Student: The target is a CarD family transcriptional regulator from Oceanithermus, or possibly one domain of it: MAAMGFNVGDPVVYPAQGGGYIREIAEREVMGERNTYYVIELLRKPGTIMVPVEKAERLGLRPPLAGADRDALVRALGEARDLASGWPARQREIGRALSESDPLELARMLASLHRRHQLRPLSGTEHQQYRELVGILSEELALAENGDLQAAEAYLTERLNALADEA

The starting design is an 81-residue minibinder: MISREYEDELFDVLIEAYLEVIKEKGLNELAVAFIVRDEDGKTYVILDFREQGISVNMEVKEGMSLEEIAEELKRRLEEVL

A model of the two together, with the target as the first chain:
């Protein structure tokens, strides 16, 4: 069987919306329908998510990246690209990365904004997008290890600065 | 700060509101339910329809009954579904 279930205490990521730990697997009967839900306590933002167990894989619920996939994410922090020079096109690039929520593309976008910031001021909107990317990726790294968001953010920032200096 | 018991009741309200609207409209959309707090300590409830690219959110204000929350949530769902 290719699909795997999660257990209470497992770290999980709901792409684009955040990650945390499974607090409970709860059965609920509402309007005569009995369904089972993962109850997830979010790590970065205070909150709780309920994801139907039977649809979790289809909805993209997954464990945090590990092993070679985590290594690929860390390498992607060194893969900055030139962002479009025009504001509307640049906003579309950033928005696409955030909405598609591919961790490697998010890391590349963070690297790209980091490099741009070293060369010219970011707009207020771009600063918000930068902080959101830092938050998403720090959460991913933290969930993969011990849940320490501050340590993960410090590591992420250090890697970004080190890799930017090499470019 | 909400209790675990109130959180459970609120999730049931979210699920019921969603089910009522999708049944009424003959739909089969799938939602993920959230209860989150913002930096100001305000509580929001969210129904996210990832496959449709739609989400509905609303602030749960102090003093709102579960019935008032359900009614307002259904109204907002009907606007987007």

Where do they meet?

Tutor: The binder's first helix lies against target R23, R28, V30, M31 and M50. Its first strand pairs with the target backbone from P46 to M50, and its loops reach target Y14, P15, K55, R58 and L59. All structures and binding effects here are model predictions, not experimental findings.

Student: Each step builds on the best design so far, the incumbent. Is the E7->R/F11->I variant predicted to be the better binder?

Tutor: No, predicted far worse. In the first helix, binder E7 forms a salt bridge with target R23 and a hydrogen bond to target T48. Arginine loses both and brings like charges together. Binder F11 rests on target T48 and M50, while isoleucine reaches only M50. Either substitution could be responsible.

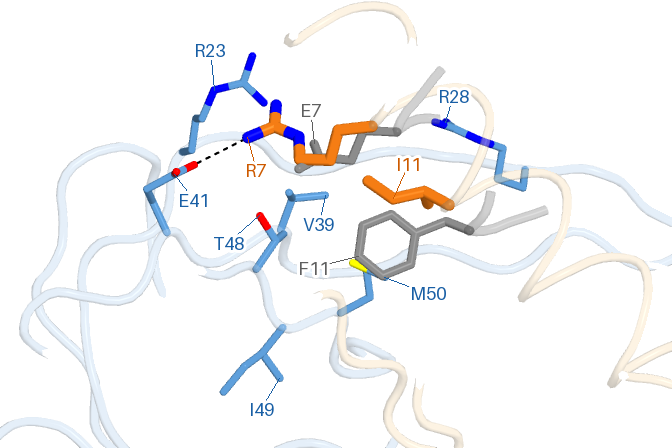
E7->R/F11->I near target R23, T48 and M50, with old side chains gray, new ones orange and target residues blue. Here and below, any dashes link polar atoms that lie close in one sampled model; the text goes by what most predictions agree on, which may be fewer bonds.

Student: Should I expect E7->L/I15->V to boost binding?

Tutor: No, expect a decline. Leucine brings no repulsion, but it still gives up the glutamate's bonds to target R23 and T48, which suggests those bonds matter. Further along the helix, valine keeps target V30 but falls short of Y37.

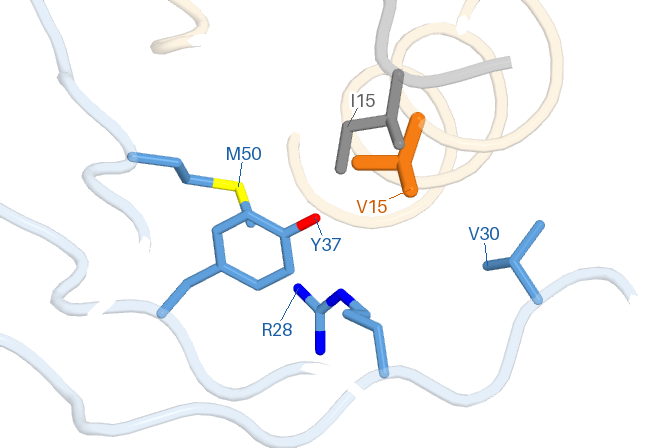
I15->V beside target V30 and Y37.

Student: Is the design predicted to bind worse than the incumbent after L30->K/R50->K?

Tutor: No, about the same. Both are loop positions. Binder K30 trades contact with target L59 for a salt bridge to E54. Binder K50 keeps the hydrogen bond to target L59's backbone but leaves Y14 and P15. Gains and losses may cancel, and a tie leaves the incumbent in place.

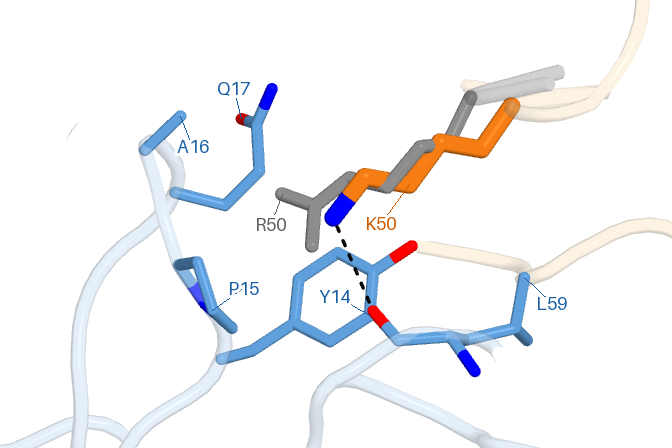
R50->K beside target Y14, P15 and L59.

Student: Is I35->L/E51->Q a predicted gain in affinity?

Tutor: No, computed affinity is essentially unchanged. Strand position 35 bonds to target T48 through its backbone, which leucine does equally well. Glutamine in the loop drops the salt bridge to target R58, apparently at little cost.

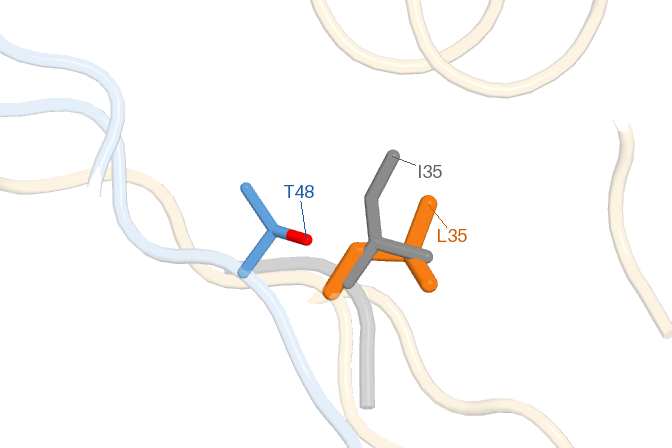
I35->L next to target T48.

Student: Is the L19->F/E51->P variant predicted to be the better binder?

Tutor: No, predicted comparable. Helix residue L19 sits against target V30 and M31, which the larger phenylalanine only grazes. Proline also removes the bridge to target R58, so that pairing again looks dispensable.

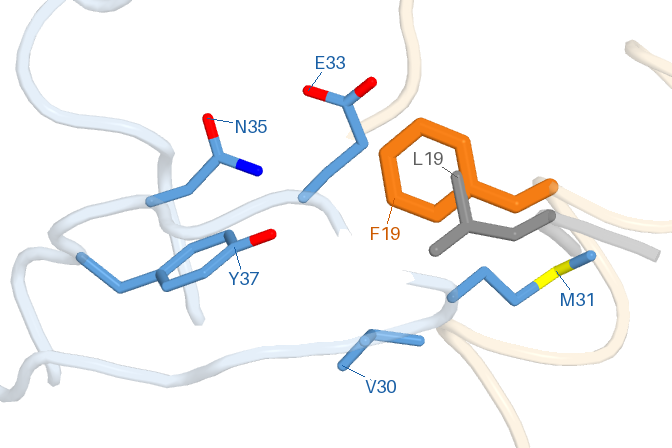
L19->F near target V30, M31 and Y37.

Student: Should I expect a boost from L30->K/R50->Q?

Tutor: No, expect a steep decline. Binder K30 behaves as it does in L30->K/R50->K, so the difference lies at position 50. Glutamine touches target L59 but lacks the hydrogen bond to its backbone that arginine and lysine make. Losing that bond, or the positive charge, may be costly in this setting.

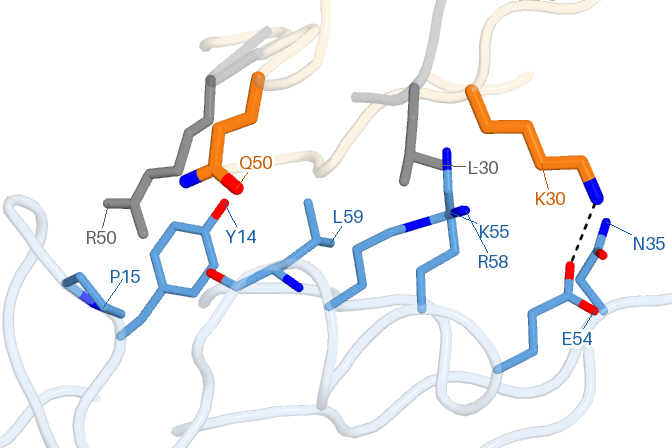
L30->K/R50->Q among target Y14, E54, K55 and L59.

Student: Does D8->S/I15->A leave predicted binding worse than the incumbent's?

Tutor: No, it stays about the same. On the helix, serine replaces the aspartate's salt bridge to target R28 with a hydrogen bond. Alanine keeps target V30 and loses Y37. That tolerance hints that E7->L, more than I15->V, explains the decline in their shared step.

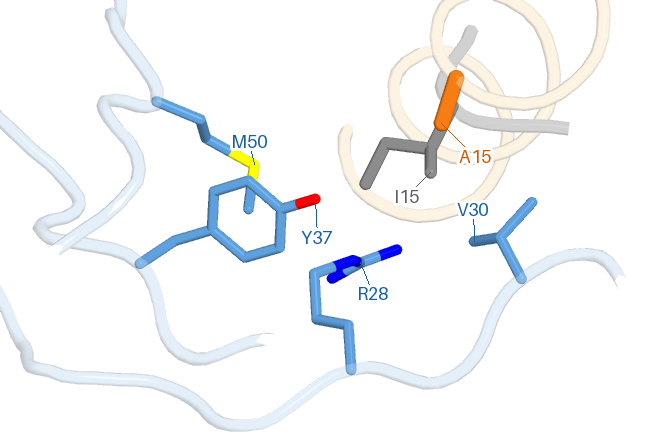
I15->A beside target V30 and Y37.

Student: Are E7->K/R50->M predicted to be gain-of-affinity substitutions?

Tutor: No, predicted affinity falls sharply. The binder cannot be placed reliably on the target, so there are no new contacts to explain it. Lysine would plausibly repel target R23, and methionine cannot make the arginine's side-chain hydrogen bonds, but that is inference.

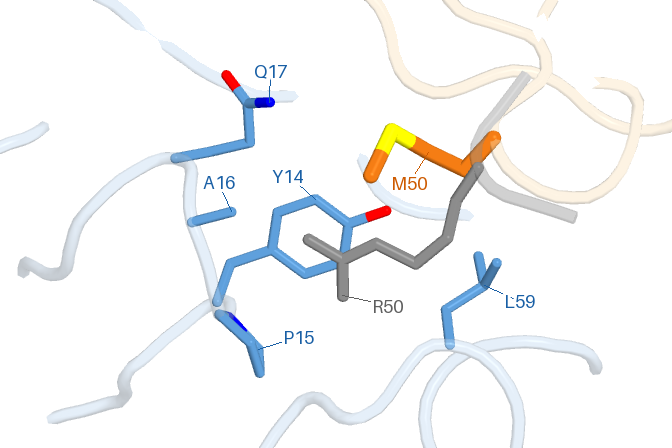
R50->M with target Y14, P15 and L59.

Student: Is the K23->R/R50->F variant predicted to be the better binder?

Tutor: Yes, predicted better, and it becomes the incumbent. In the binder's helix, the new arginine keeps the lysine's salt bridge to target E33, and also leans on target M31 and hydrogen-bonds to its backbone. Binder F50 gives up the old contacts with target Y14 and P15 and lies against L59 without a hydrogen bond. An aromatic ring on leucine may compensate in a way that polar glutamine cannot, though neither substitution is tested alone.

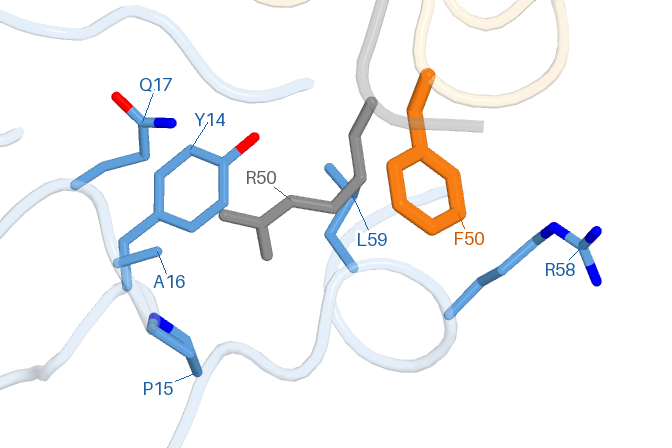
R50->F near target Y14, P15 and L59.

Student: Should I expect D38->E/I46->R to boost binding?

Tutor: Yes, a boost is likely, and both substitutions carry forward. Neither original strand residue has a steady target contact. Now binder E38 pairs backbone to backbone with target P46, and binder R46 rests on target Q17.

The pose also shifts, moving the strand pairing along by one residue: binder F34, V36 and E38 take over target M50, T48 and P46 from binder A33, I35 and R37. Binder A31 now meets target K55. The gain may owe more to this rearrangement than to either side chain's contacts.

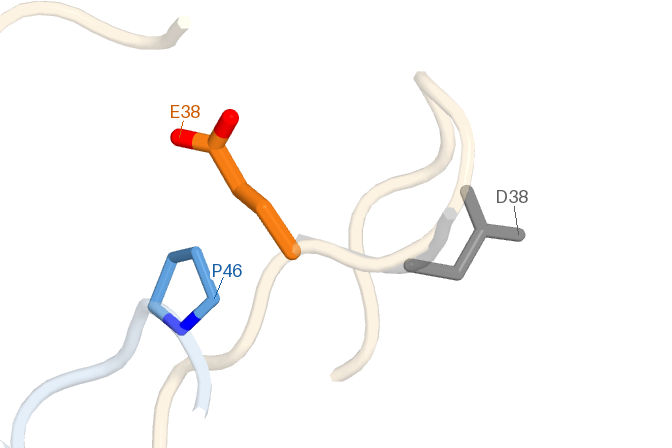
D38->E next to target P46.

Student: After D12->Y/R46->K, is predicted binding worse than this new incumbent's?

Tutor: No, about the same. On the helix, tyrosine exchanges a salt bridge with target R28 for contact with V30. Lysine stays against target Q17 and adds a hydrogen bond, with no evident net benefit.

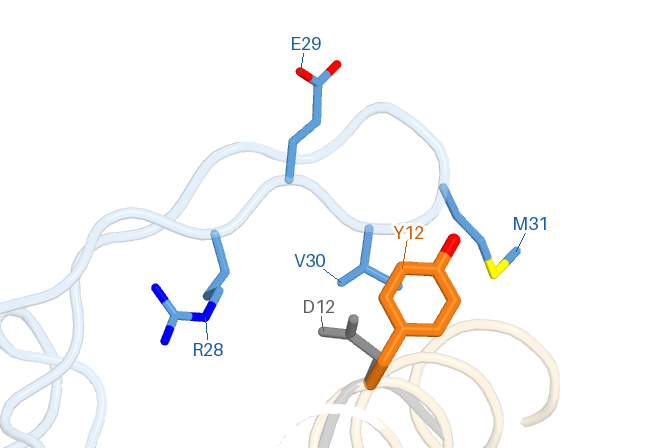
D12->Y near target R28 and V30.

Student: Does D8->E/R46->I count as a predicted affinity gain?

Tutor: No, modelled affinity hardly moves. Glutamate keeps the backbone hydrogen bond to target R28 but loses the salt bridge. The restored isoleucine only brushes target Q17, which suggests binder R46 is not essential to the earlier gain.

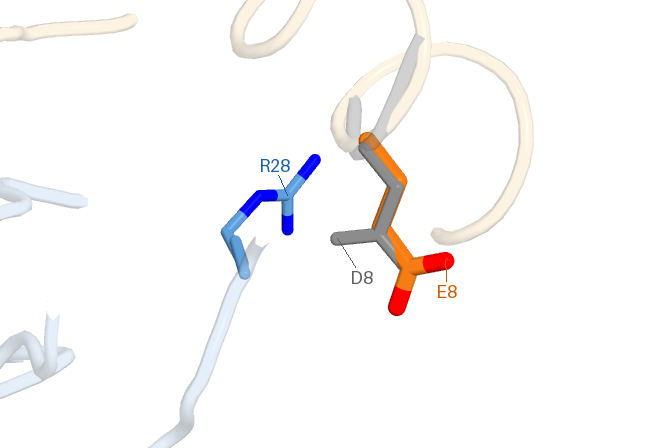
D8->E next to target R28.

Student: Is the D12->E/E29->M variant predicted to be the better binder?

Tutor: No, predicted comparable. Helix position 12 loses its salt bridge to target R28, and loop position 29 loses its bridge to target K55. Both new side chains make only glancing contact. Such charge pairs may add little because water competes for them.

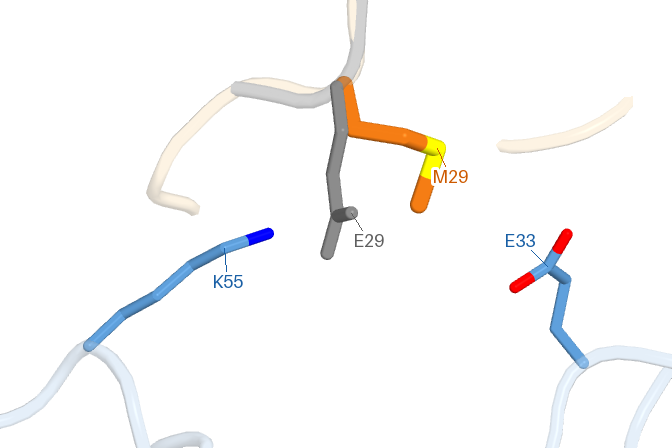
E29->M near target E33 and K55.

Student: Should I expect E29->G/E51->L to strengthen binding?

Tutor: No, expect no real change. Both loop glutamates lose their salt bridges, but glycine makes a backbone hydrogen bond to target K55 and leucine still lies along target R58, perhaps making up the difference.

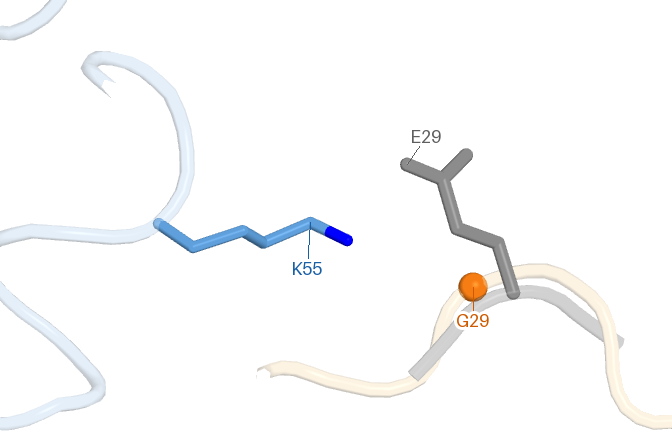
E29->G next to target K55.

Student: Is the design expected to bind worse than the incumbent after E29->K/F34->R?

Tutor: Yes, predicted much worse. Binder F34 sits against target Y37 and pairs with the backbone of M50. Arginine loses both, contacting target Q17 and I49 instead. Binder K29 loses target K55, and binder A31 leaves target K55, R58 and L59. Since position 29 tolerates methionine and glycine, the disturbed strand is a likely cause, though repulsion between the lysines could contribute.

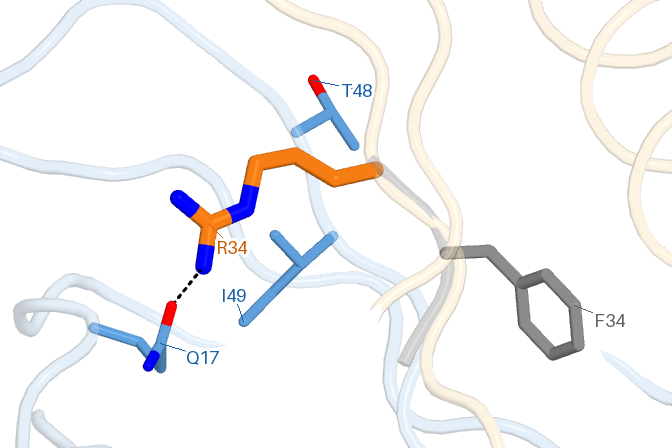
F34->R near target Q17, T48 and I49, with the old binder laid onto the new pose.

Student: Is A31->P/F50->R a predicted gain in affinity?

Tutor: No, computed affinity is about level. Proline keeps the alanine's loop contacts with target K55, R58 and L59. Arginine retains target P15 and L59, and regains Y14 and the bond to L59's backbone. Position 50 seems able to work with either an aromatic ring or a long basic side chain.

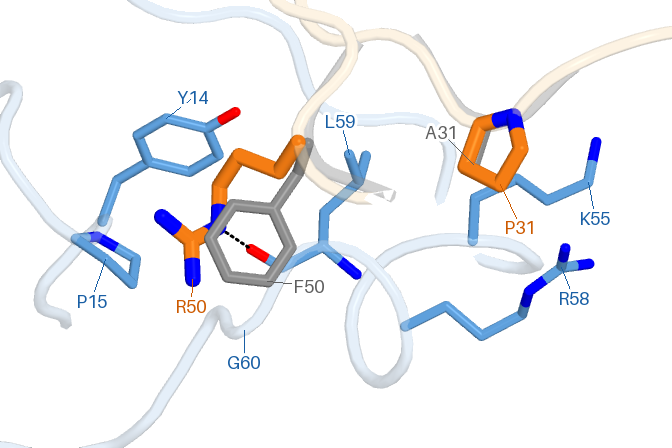
A31->P/F50->R among target Y14, P15, K55, R58 and L59.

Student: Is the I15->V/L19->F variant predicted to be the better binder?

Tutor: No, predicted comparable. Valine again loses target Y37, while phenylalanine leaves target V30 and M31 and keeps E33. Binder E16 picks up contact with target V30, so this stretch of helix appears adaptable.

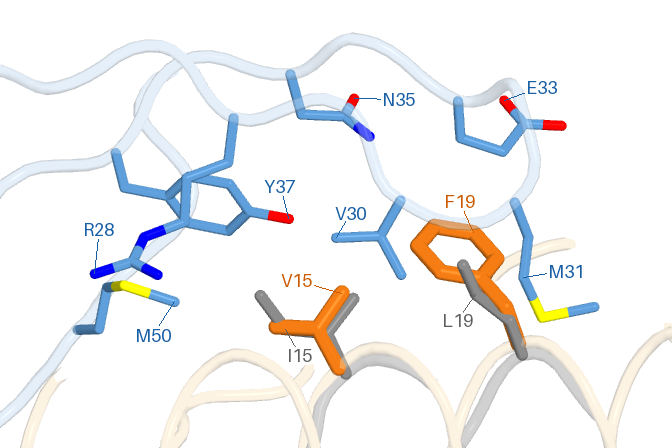
I15->V/L19->F near target V30, M31, E33 and Y37.

Student: Should I expect A31->L/V36->I to boost binding?

Tutor: No, expect a decline. The direct contacts don't explain it: leucine still meets target K55, R58 and L59, and isoleucine keeps the strand's backbone bond to target T48. Elsewhere, binder F50 loses target P15 and L59, and binder D48 no longer rests against target Y14. The added bulk may push that region away.

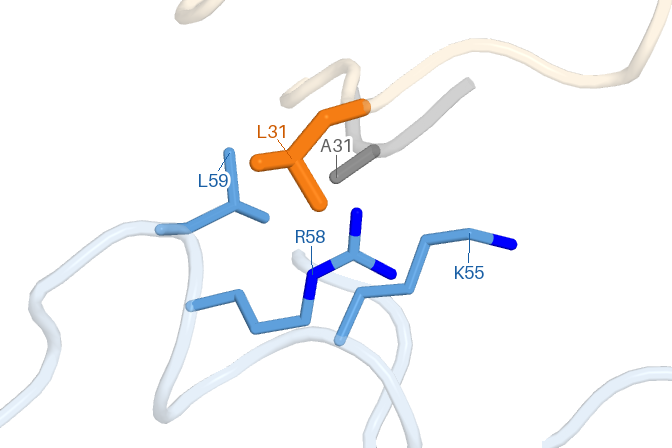
A31->L beside target K55, R58 and L59.

Student: Which design comes out best overall?

Tutor: The one carrying K23->R/D38->E/I46->R/R50->F, which has a confidently modelled interface and is predicted to bind far better than the start: MISREYEDELFDVLIEAYLEVIREKGLNELAVAFIVREEDGKTYVRLDFFEQGISVNMEVKEGMSLEEIAEELKRRLEEVL

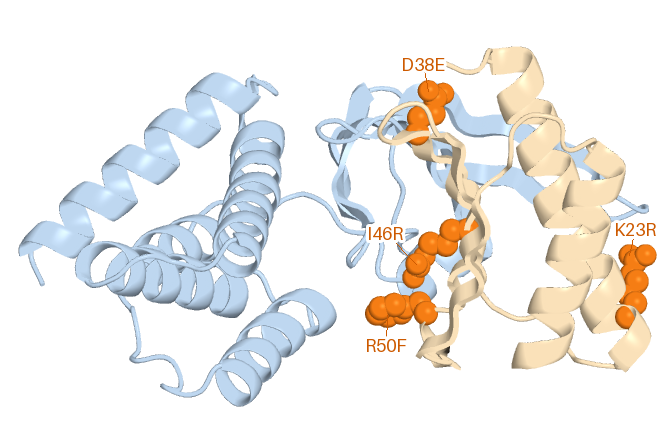
The final complex, with the target pale blue, the binder pale orange and the side chains that differ from the start as orange spheres.

Student: So what does this target want from a binder?

Tutor: The predictions favor a helix with glutamate at binder position 7, facing target R23 and T48, and phenylalanine at 11, over target T48 and M50. Arginine at binder position 23 suits target M31 and E33. They also favor a strand that pairs through binder F34, V36 and E38 with target M50, T48 and P46, with the phenylalanine ring on target Y37. Around target L59, the preference is for compact alanine or proline at binder position 31 and phenylalanine or arginine at 50.

Binder positions 8, 12, 15, 19, 46 and 51 look tolerant, as does 29 for neutral replacements. The predictions argue against a positive or hydrophobic residue at 7, arginine at 34, glutamine at 50, and extra bulk at 31 and 36 together. Because the substitutions come in pairs, most of these single-position preferences remain inferences.